Biochemist: A serine in an Asp-Ser-Leu motif marks this site on a carrier domain-containing protein from Actinomycetes. The binder is an antibody Fv, numbered sequentially along each chain.

The target: MTSVEDLCTLISGQITWGRGQSPQQLTPDTMLLEMGLLDSLAIMQIVTALNSQAGIVLPDTEIVAANFRSPAALWKLIESLPAGATQ

The starting heavy and light chains: VH: EVQLVQSGAEVKKPGESLKISCKGSGYTFTNYAIGWVRQMPGKGLEWMGIIFPRKSLTRYSPSFQGQVTISADKSITTAYLQWSSLKASDTAMYYCARLSEENVNLYIDLWGQGTLVTVSS VL: DIVMTQTPLSSPVTLGQPASISCRSSQSVLDGYGHEGLSWLQQRPGQPPRLLIYEISNRASGVPDRFSGSGAGTDFTLKISRVEAEDVGVYYCMQSSIISATFGGGTKVEIK

Here is the predicted structure of the unmutated complex.
């Protein structure tokens, strides 16, 4: 995980897209919560995928809606994590 | 009717294993998460963790990570809480809880009747 | 973990008088869009808890209108406008943001 574009791809893979649709291209500014793209299950899948696919462990106190409003918001959190916290 | 029905009270000794159950009925089981809540005698409520049965995804409160296992069998609409080795400090009432969601916020809209677990020498 | 602090620990109330219970969170529970995962639960003696209020101020089905919730940010309040005998029990606030949940320590309401 080296860019916000990589994060957009990971997030898109956790969303249940409409019947017969392919995963949509997300941008860093996509309003994930406001557009109704995420529910609690999707957020849990994102948290799990960050750990299993990228070795990123989010602190429990940071798993709040404000950090999932857009890919950019989540990326800012990831960038703020201590260098040794990615395991 | 919509309900969560838990397995009966248990009396166990330290070191024994235990698996208690919570059966949901009257609703689409995979549309809701199931949480587990501990209440020690005379004490308040403690969140233990959550399972989303549709994907078998679990998350534990830090205090309970590694202490219990939460699981579900969606074919029989049942969630489970289990210990590999009980301690006397596990003596408590255990509730299962169905979670509804509004705007990514969860709230408990249905409670099981509770399962009393007593662990004593 | 988000800490939920309830006051008072005990609230003896004269029958028919109001009661007010405070809950304070250690950090904001807002989702950035004005939605807050703050609930109030009632536990009568010897019973499982039941939902009273969800998302700060929404009464659950079957909950009398003498119960009301309010608040924002980190400060939340449950009010009972006229306490009745069946309102005896312990009241808990609960924050449940996404997959994380915490309960307040509880407030015992009793008739004096």
């Amino acid at each position: 995980m080296t860019s916000v574009e990589d994060l957009c791809t990971l997030i898109s893979g956790q969303i249940t897209w409409g019947r017969g649709q392919s995963p949509q291209q997300l941008t860093p500014d996509t309003m994930l919560l406001e557009m109704g793209l995420l529910d609690s299950l999707a957020i849990m899948q994102i948290v799990t995928a960050l750990n299993s696919q990228a070795g990123i462990v989010l602190p429990d106190t940071e798993i709040v809606a404000a950090n999932f409003r857009s890919p950019a918001a989540l990326w800012k959190l990831i960038e703020s994590l201590p260098a040794g916290a990615t395991q | 009717e919509v309900q969560l029905v838990q397995s009966g009270a248990e009396v166990k000794k330290p070191g024994e294993s235990l698996k208690i159950s919570c059966k949901g009925s009257g609703y689409t089981f995979t549309n809701y998460a199931i949480g587990w809540v501990r209440q020690m005698p005379g004490k308040g409520l403690e969140w233990m963790g959550i399972i989303f049965p549709r994907k078998s995804l679990t998350r534990y409160s830090p205090s309970f990570q590694g202490q219990v296992t939460i699981s579900a069998d969606k074919s029989i609409t049942t969630a489970y809480l289990q210990w590999s080795s009980l301690k006397a400090s596990d003596t408590a009432m255990y509730y299962c809880a169905r979670l509804s969601e509004e705007n990514v916020n969860l709230y408990i809209d249905l409670w099981g009747q509770g399962t009393l677990v007593t662990v004593s020498s | 973990d988000i800490v939920m602090t309830q006051t008072p620990l005990s609230s003896p109330v004269t029958l028919g008088q109001p009661a007010s219970i405070s809950c304070r969170s250690s950090q904001s529970v807002l989702d950035g869009y004005g939605h807050e995962g703050l609930s109030w639960l009632q536990q009568r003696p010897g019973q499982p808890p039941r939902l009273l209020i969800y998302e700060i101020s929404n009464r659950a089905s079957g909950v009398p209108d003498r119960f009301s919730g309010s608040g924002a940010g980190t400060d939340f309040t449950l009010k009972i406008s006229r306490v009745e005998a069946e309102d005896v029990g312990v009241y808990y606030c609960m924050q449940s943001s996404i997959i994380s949940a915490t309960f307040g320590g509880g407030t015992k309401v009793e008739i004096k």

Structural biologist: That serine is target S40, flanked by acidic D39 and a helix bearing L41, I43 and M44. All structures and outcomes here come from computation, not experiment.

Biochemist: What happens in the first trial, with heavy F52Q, E101Y and V104T?

Structural biologist: The predicted effect is strongly negative. Originally, heavy F52 in CDR-H2 rests on target S40, L41 and M44, while heavy E101 and the V104 backbone in CDR-H3 hydrogen-bond to that serine. The variant cannot be placed reliably, and no single replacement can be blamed.

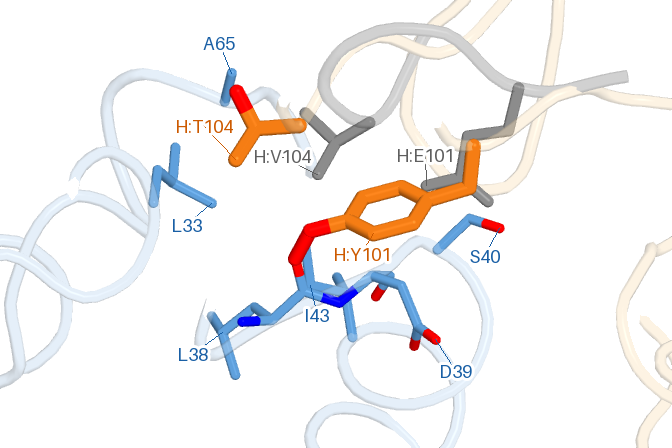
Heavy E101Y and V104T near target D39 and S40, with old side chains gray, new ones orange and target residues blue. Here and below, any dashes link polar atoms that lie close in one sampled model; the text goes by what most predictions agree on, which may be fewer bonds.

Biochemist: And heavy V104N alone?

Structural biologist: Computed binding is essentially unchanged. Asparagine hydrogen-bonds to the backbone of target L38, in place of valine's contacts with D39 and S40. It may be an even trade, and the start remains the running best.

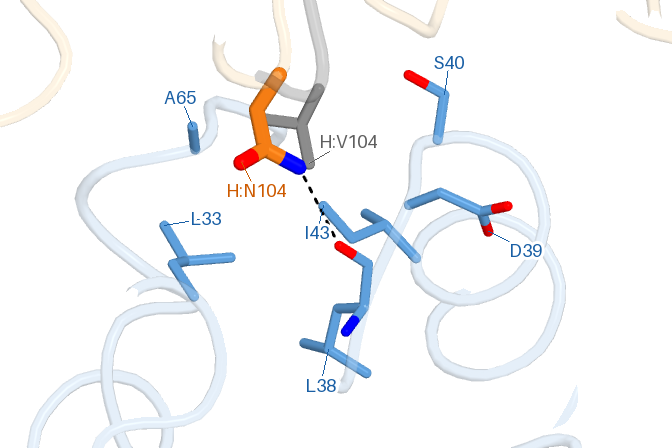
Heavy V104N beside target L38, D39 and S40.

Biochemist: What about heavy R59I, in CDR-H2?

Structural biologist: It is predicted to diminish binding. Isoleucine still lies against target M44, but cannot form arginine's salt bridge with target D60, which probably accounts for the loss.

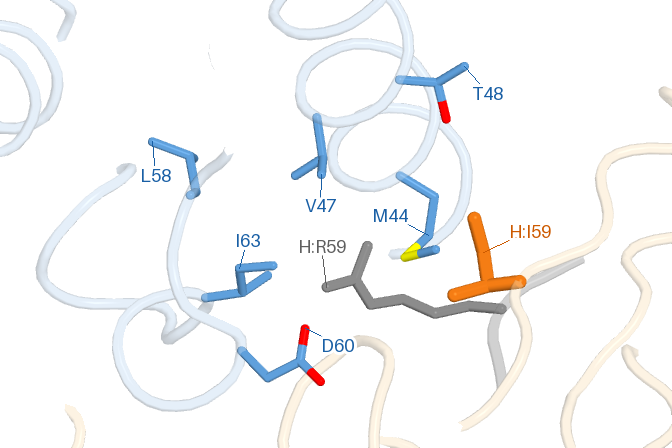
Heavy R59I with target M44 and D60.

Biochemist: How do heavy K55L and R59N fare with light Q27M?

Structural biologist: Computed binding goes down sharply. Beforehand, heavy K55 touches target L41 and Q45, heavy R59 pairs with target D60, and light Q27 only grazes target T61. Removing the salt bridge may contribute, but there is no trustworthy model of the new contacts.

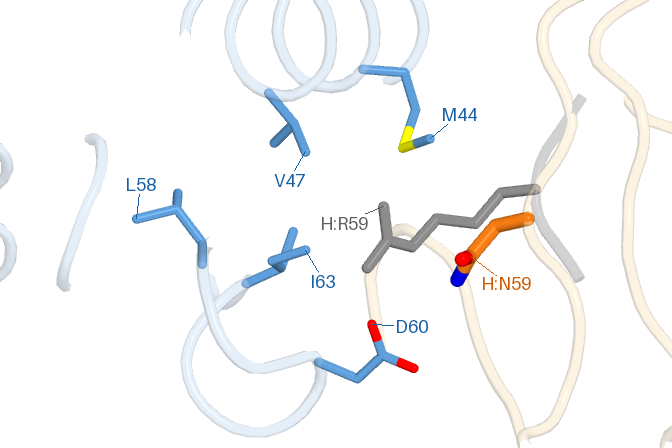
Heavy R59N near target M44, D60 and I63.

Biochemist: What does light I98F do in CDR-L3?

Structural biologist: The predicted effect is neutral, so isoleucine stays. The ring keeps target I43, I63 and V64 and also reaches L33, A65 and F68, while heavy E101 stops packing against target D39. Touching more hydrophobic surface does not automatically improve a design.

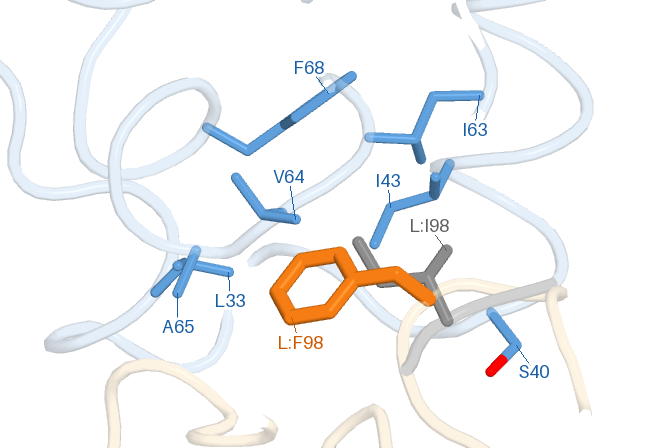
Light I98F among target I43, I63, V64 and F68.

Biochemist: And heavy V104P with light D31S and H35I?

Structural biologist: That trial is computed to be unfavorable. Proline touches target L33, but valine's contact with D39 and backbone hydrogen bond to S40 disappear. Light 31 skims target A65 and A66 either way, and light 35 makes no lasting contact. Proline's constrained backbone, which lacks an amide hydrogen, could matter, though this trial doesn't isolate it.

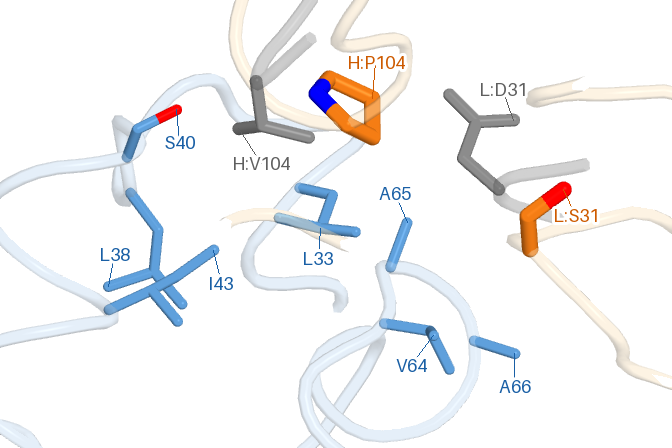
Heavy V104P and light D31S with target L33, S40, A65 and A66.

Biochemist: What comes of heavy F52M, K55G and L106N?

Structural biologist: Together they are predicted to diminish binding greatly. Methionine keeps target L41 and M44 but loses S40, and glycine gives up lysine's contacts with L41 and Q45. Asparagine hydrogen-bonds to target S40 where leucine merely touches it, yet heavy E101 loses its bond to that serine's backbone. Any of these losses could contribute.

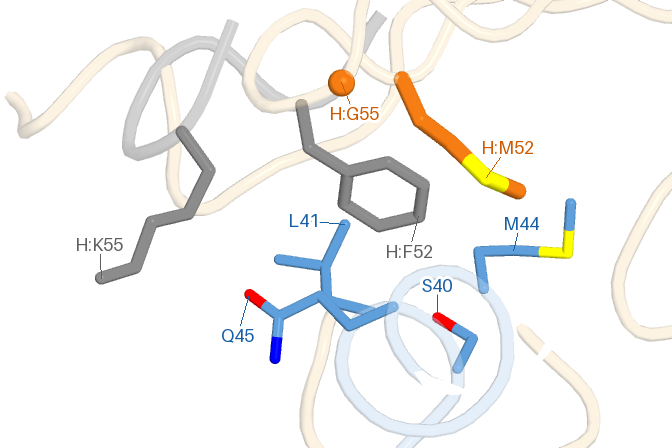
Heavy F52M and K55G beside target S40, L41, M44 and Q45.

Biochemist: How about light Y33K, in CDR-L1?

Structural biologist: Computed binding goes up, and this becomes the running best. Tyrosine leans on target L33 and E34, whereas lysine has no stable partner; elsewhere, light I98 picks up target S40. A positive charge near target E34 might help, but the contacts don't really explain the gain.

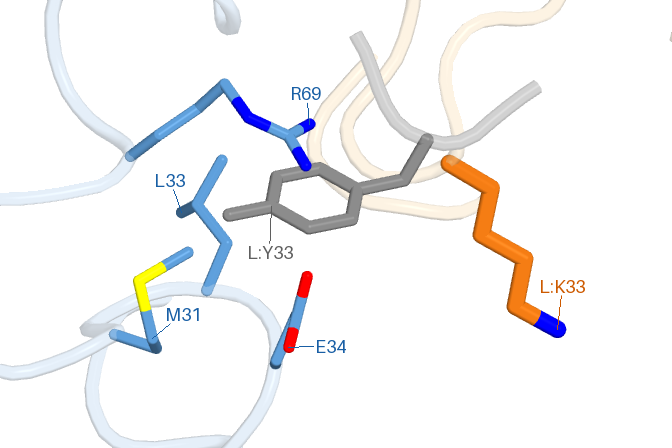
Light Y33K near target L33, E34 and R69.

Biochemist: On that background, what does heavy E101R do?

Structural biologist: It is computed to be highly unfavorable. Arginine forms a salt bridge with target D39, but forfeits glutamate's hydrogen bonds to the side chain and backbone of target S40. A carboxylate can accept bonds from both hydroxyl and amide, which seems worth more here than the new charge pair.

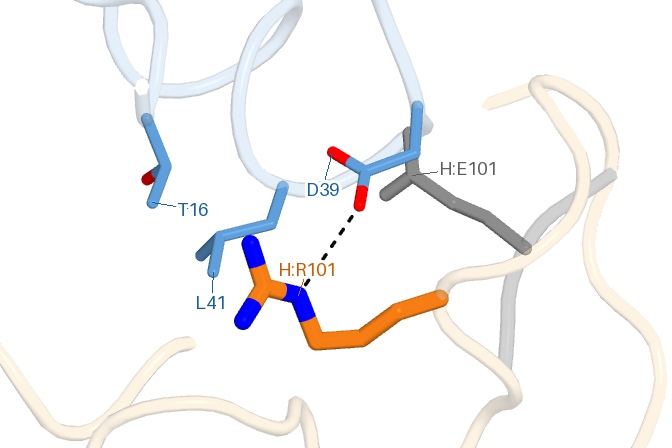
Heavy E101R near target D39 and L41, with the old binder laid onto the new pose.

Biochemist: And heavy R59E?

Structural biologist: The predicted effect is negative. The contact with target M44 goes, and the salt bridge with target D60 gives way to neighboring negative charges, which presumably repel.

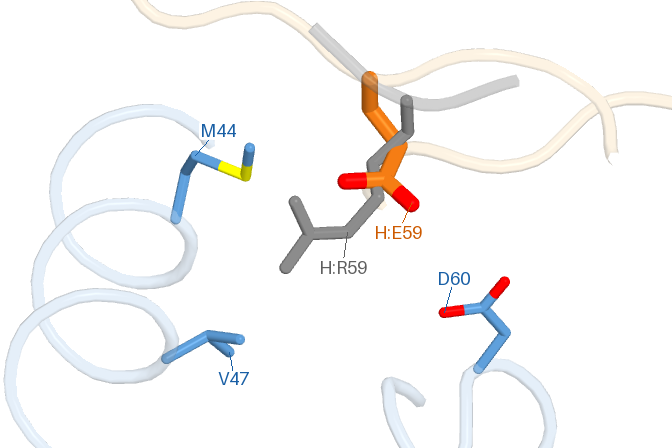
Heavy R59E with target M44, V47 and D60.

Biochemist: What happens with heavy L57Y, in CDR-H2?

Structural biologist: It is predicted to boost binding and joins the running best. Leucine covers target M44 and Q45; tyrosine keeps both and extends to L41 and T48, so its broad ring probably fits this helix face better. Elsewhere, heavy K55 lets go of target Q45, and the light D31 backbone gains a hydrogen bond to target R69.

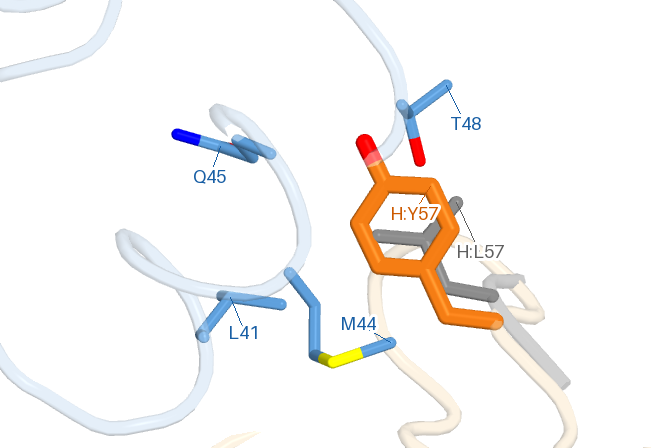
Heavy L57Y against target L41, M44, Q45 and T48.

Biochemist: How does heavy R59Q compare with that design?

Structural biologist: Computed binding goes down steeply. Glutamine retains target M44 without the salt bridge to D60, and light I99 also loses that aspartate. Every replacement tried at heavy 59 removes the positive charge, suggesting it matters, though the contacts don't explain why glutamine costs so much.

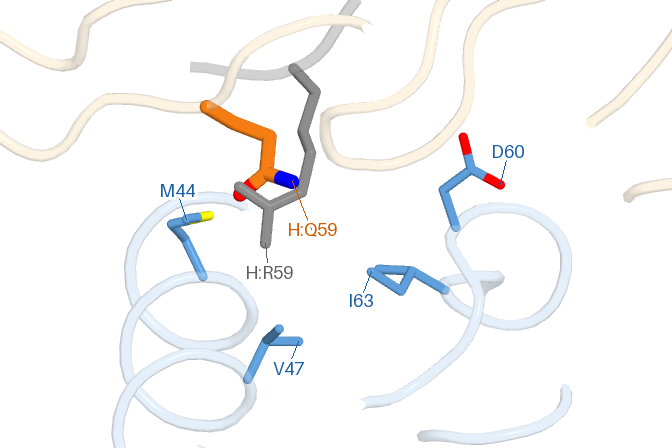
Heavy R59Q beside target M44, D60 and I63.

Biochemist: What about heavy N105I with light G32V and I98A?

Structural biologist: The combination is computed to be unfavorable. Heavy 105 loses its faint contact with target A65. Light 32 trades a backbone hydrogen bond to target R69 for packing against target L33. Light A98 keeps target S40 and I43 and adds a backbone hydrogen bond to the serine, but no longer reaches I63 or V64. Uncovering that hydrophobic patch is one possible cause among several.

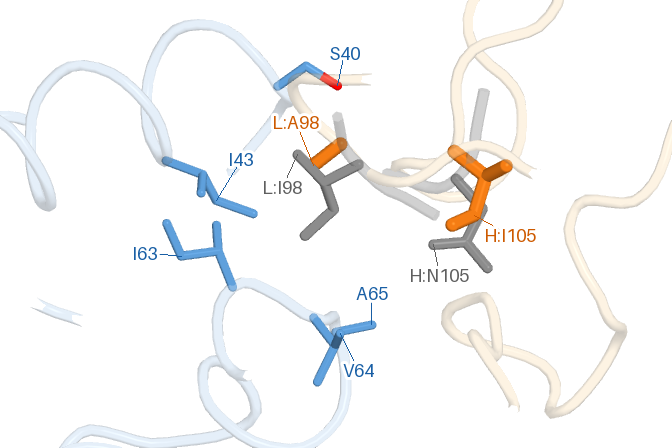
Light I98A and heavy N105I with target S40, I43, I63, V64 and A65.

Biochemist: And heavy L106E, in CDR-H3?

Structural biologist: It is predicted to diminish binding severely. Leucine only brushes target S40, and glutamate finds no consistent partner, but heavy E101 loses its hydrogen bonds to that serine. Another carboxylate nearby may push heavy E101 out of position. The bond from light D31 to target R69 also goes.

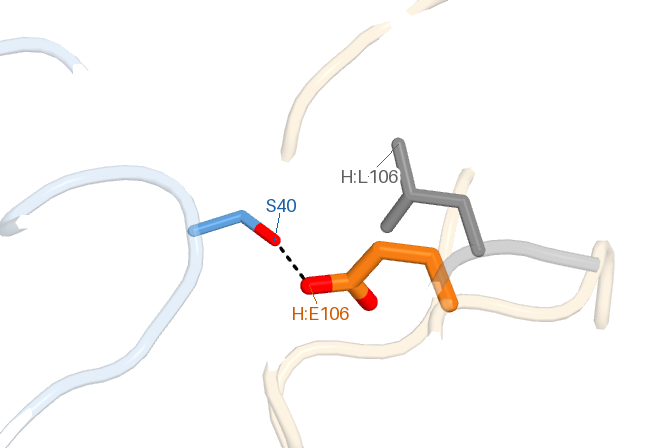
Heavy L106E near target S40.

Biochemist: What do heavy L106F, light K33F and light S97G do together?

Structural biologist: The predicted effect is positive, and all are carried forward. Light K33 hardly reaches target E34 and R69, whereas phenylalanine settles against target L33, A65 and R69. Heavy 106 loses its marginal contact with target S40, as does light 97 with target I63 and V64, and light D31 no longer bonds to target R69. The new ring contacts are a plausible source of the gain, but no variant separates these replacements.

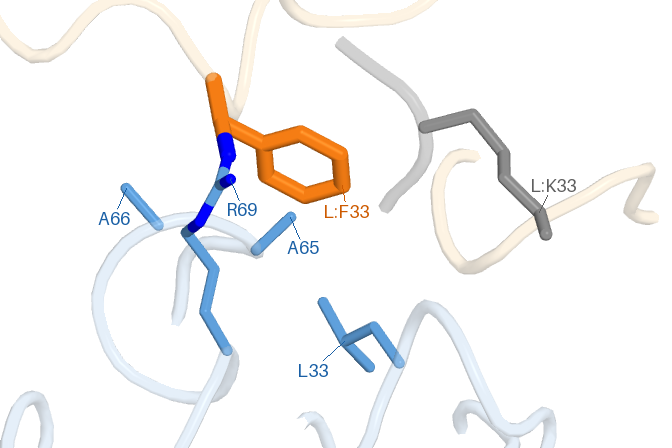
Light K33F with target L33, A65 and R69, with the old binder laid onto the new pose.

Biochemist: Which design is best overall?

Structural biologist: That one, with a confidently modelled interface and predicted binding far better than at the start. Its net changes are heavy L57Y and L106F, and light Y33F and S97G.

Its sequence: VH: EVQLVQSGAEVKKPGESLKISCKGSGYTFTNYAIGWVRQMPGKGLEWMGIIFPRKSYTRYSPSFQGQVTISADKSITTAYLQWSSLKASDTAMYYCARLSEENVNFYIDLWGQGTLVTVSS VL: DIVMTQTPLSSPVTLGQPASISCRSSQSVLDGFGHEGLSWLQQRPGQPPRLLIYEISNRASGVPDRFSGSGAGTDFTLKISRVEAEDVGVYYCMQSGIISATFGGGTKVEIK

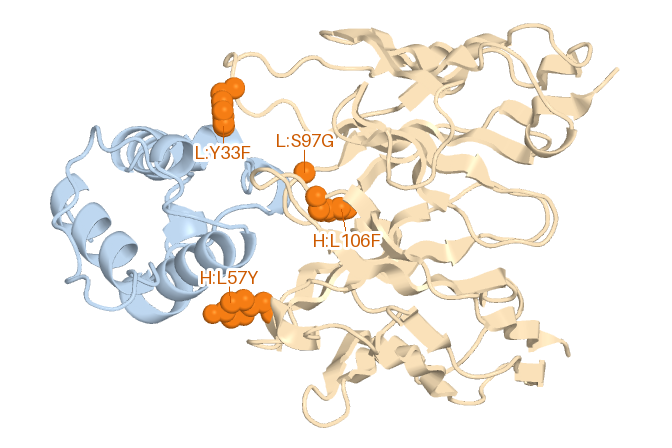
The whole final complex, target pale blue and binder pale orange, with side chains that differ from the start as orange spheres.

Biochemist: So what does this target want from a binder?

Structural biologist: The predictions favor polar anchors surrounded by hydrophobic packing: glutamate at heavy 101 to accept hydrogen bonds from target S40, and arginine at heavy 59 to pair with target D60. Aromatic rings at heavy 52 and 57 cover the helix around target L41 and M44. Sizeable hydrophobic side chains at light 98 and 99 cover the patch around target I63, with isoleucine sufficient. Phenylalanine appears to suit light 33, at least alongside its companion replacements.

They disfavor neutralizing or reversing the charge at heavy 59, placing an acid at heavy 106, and trading the hydrogen bonds to target S40 for a salt bridge with target D39.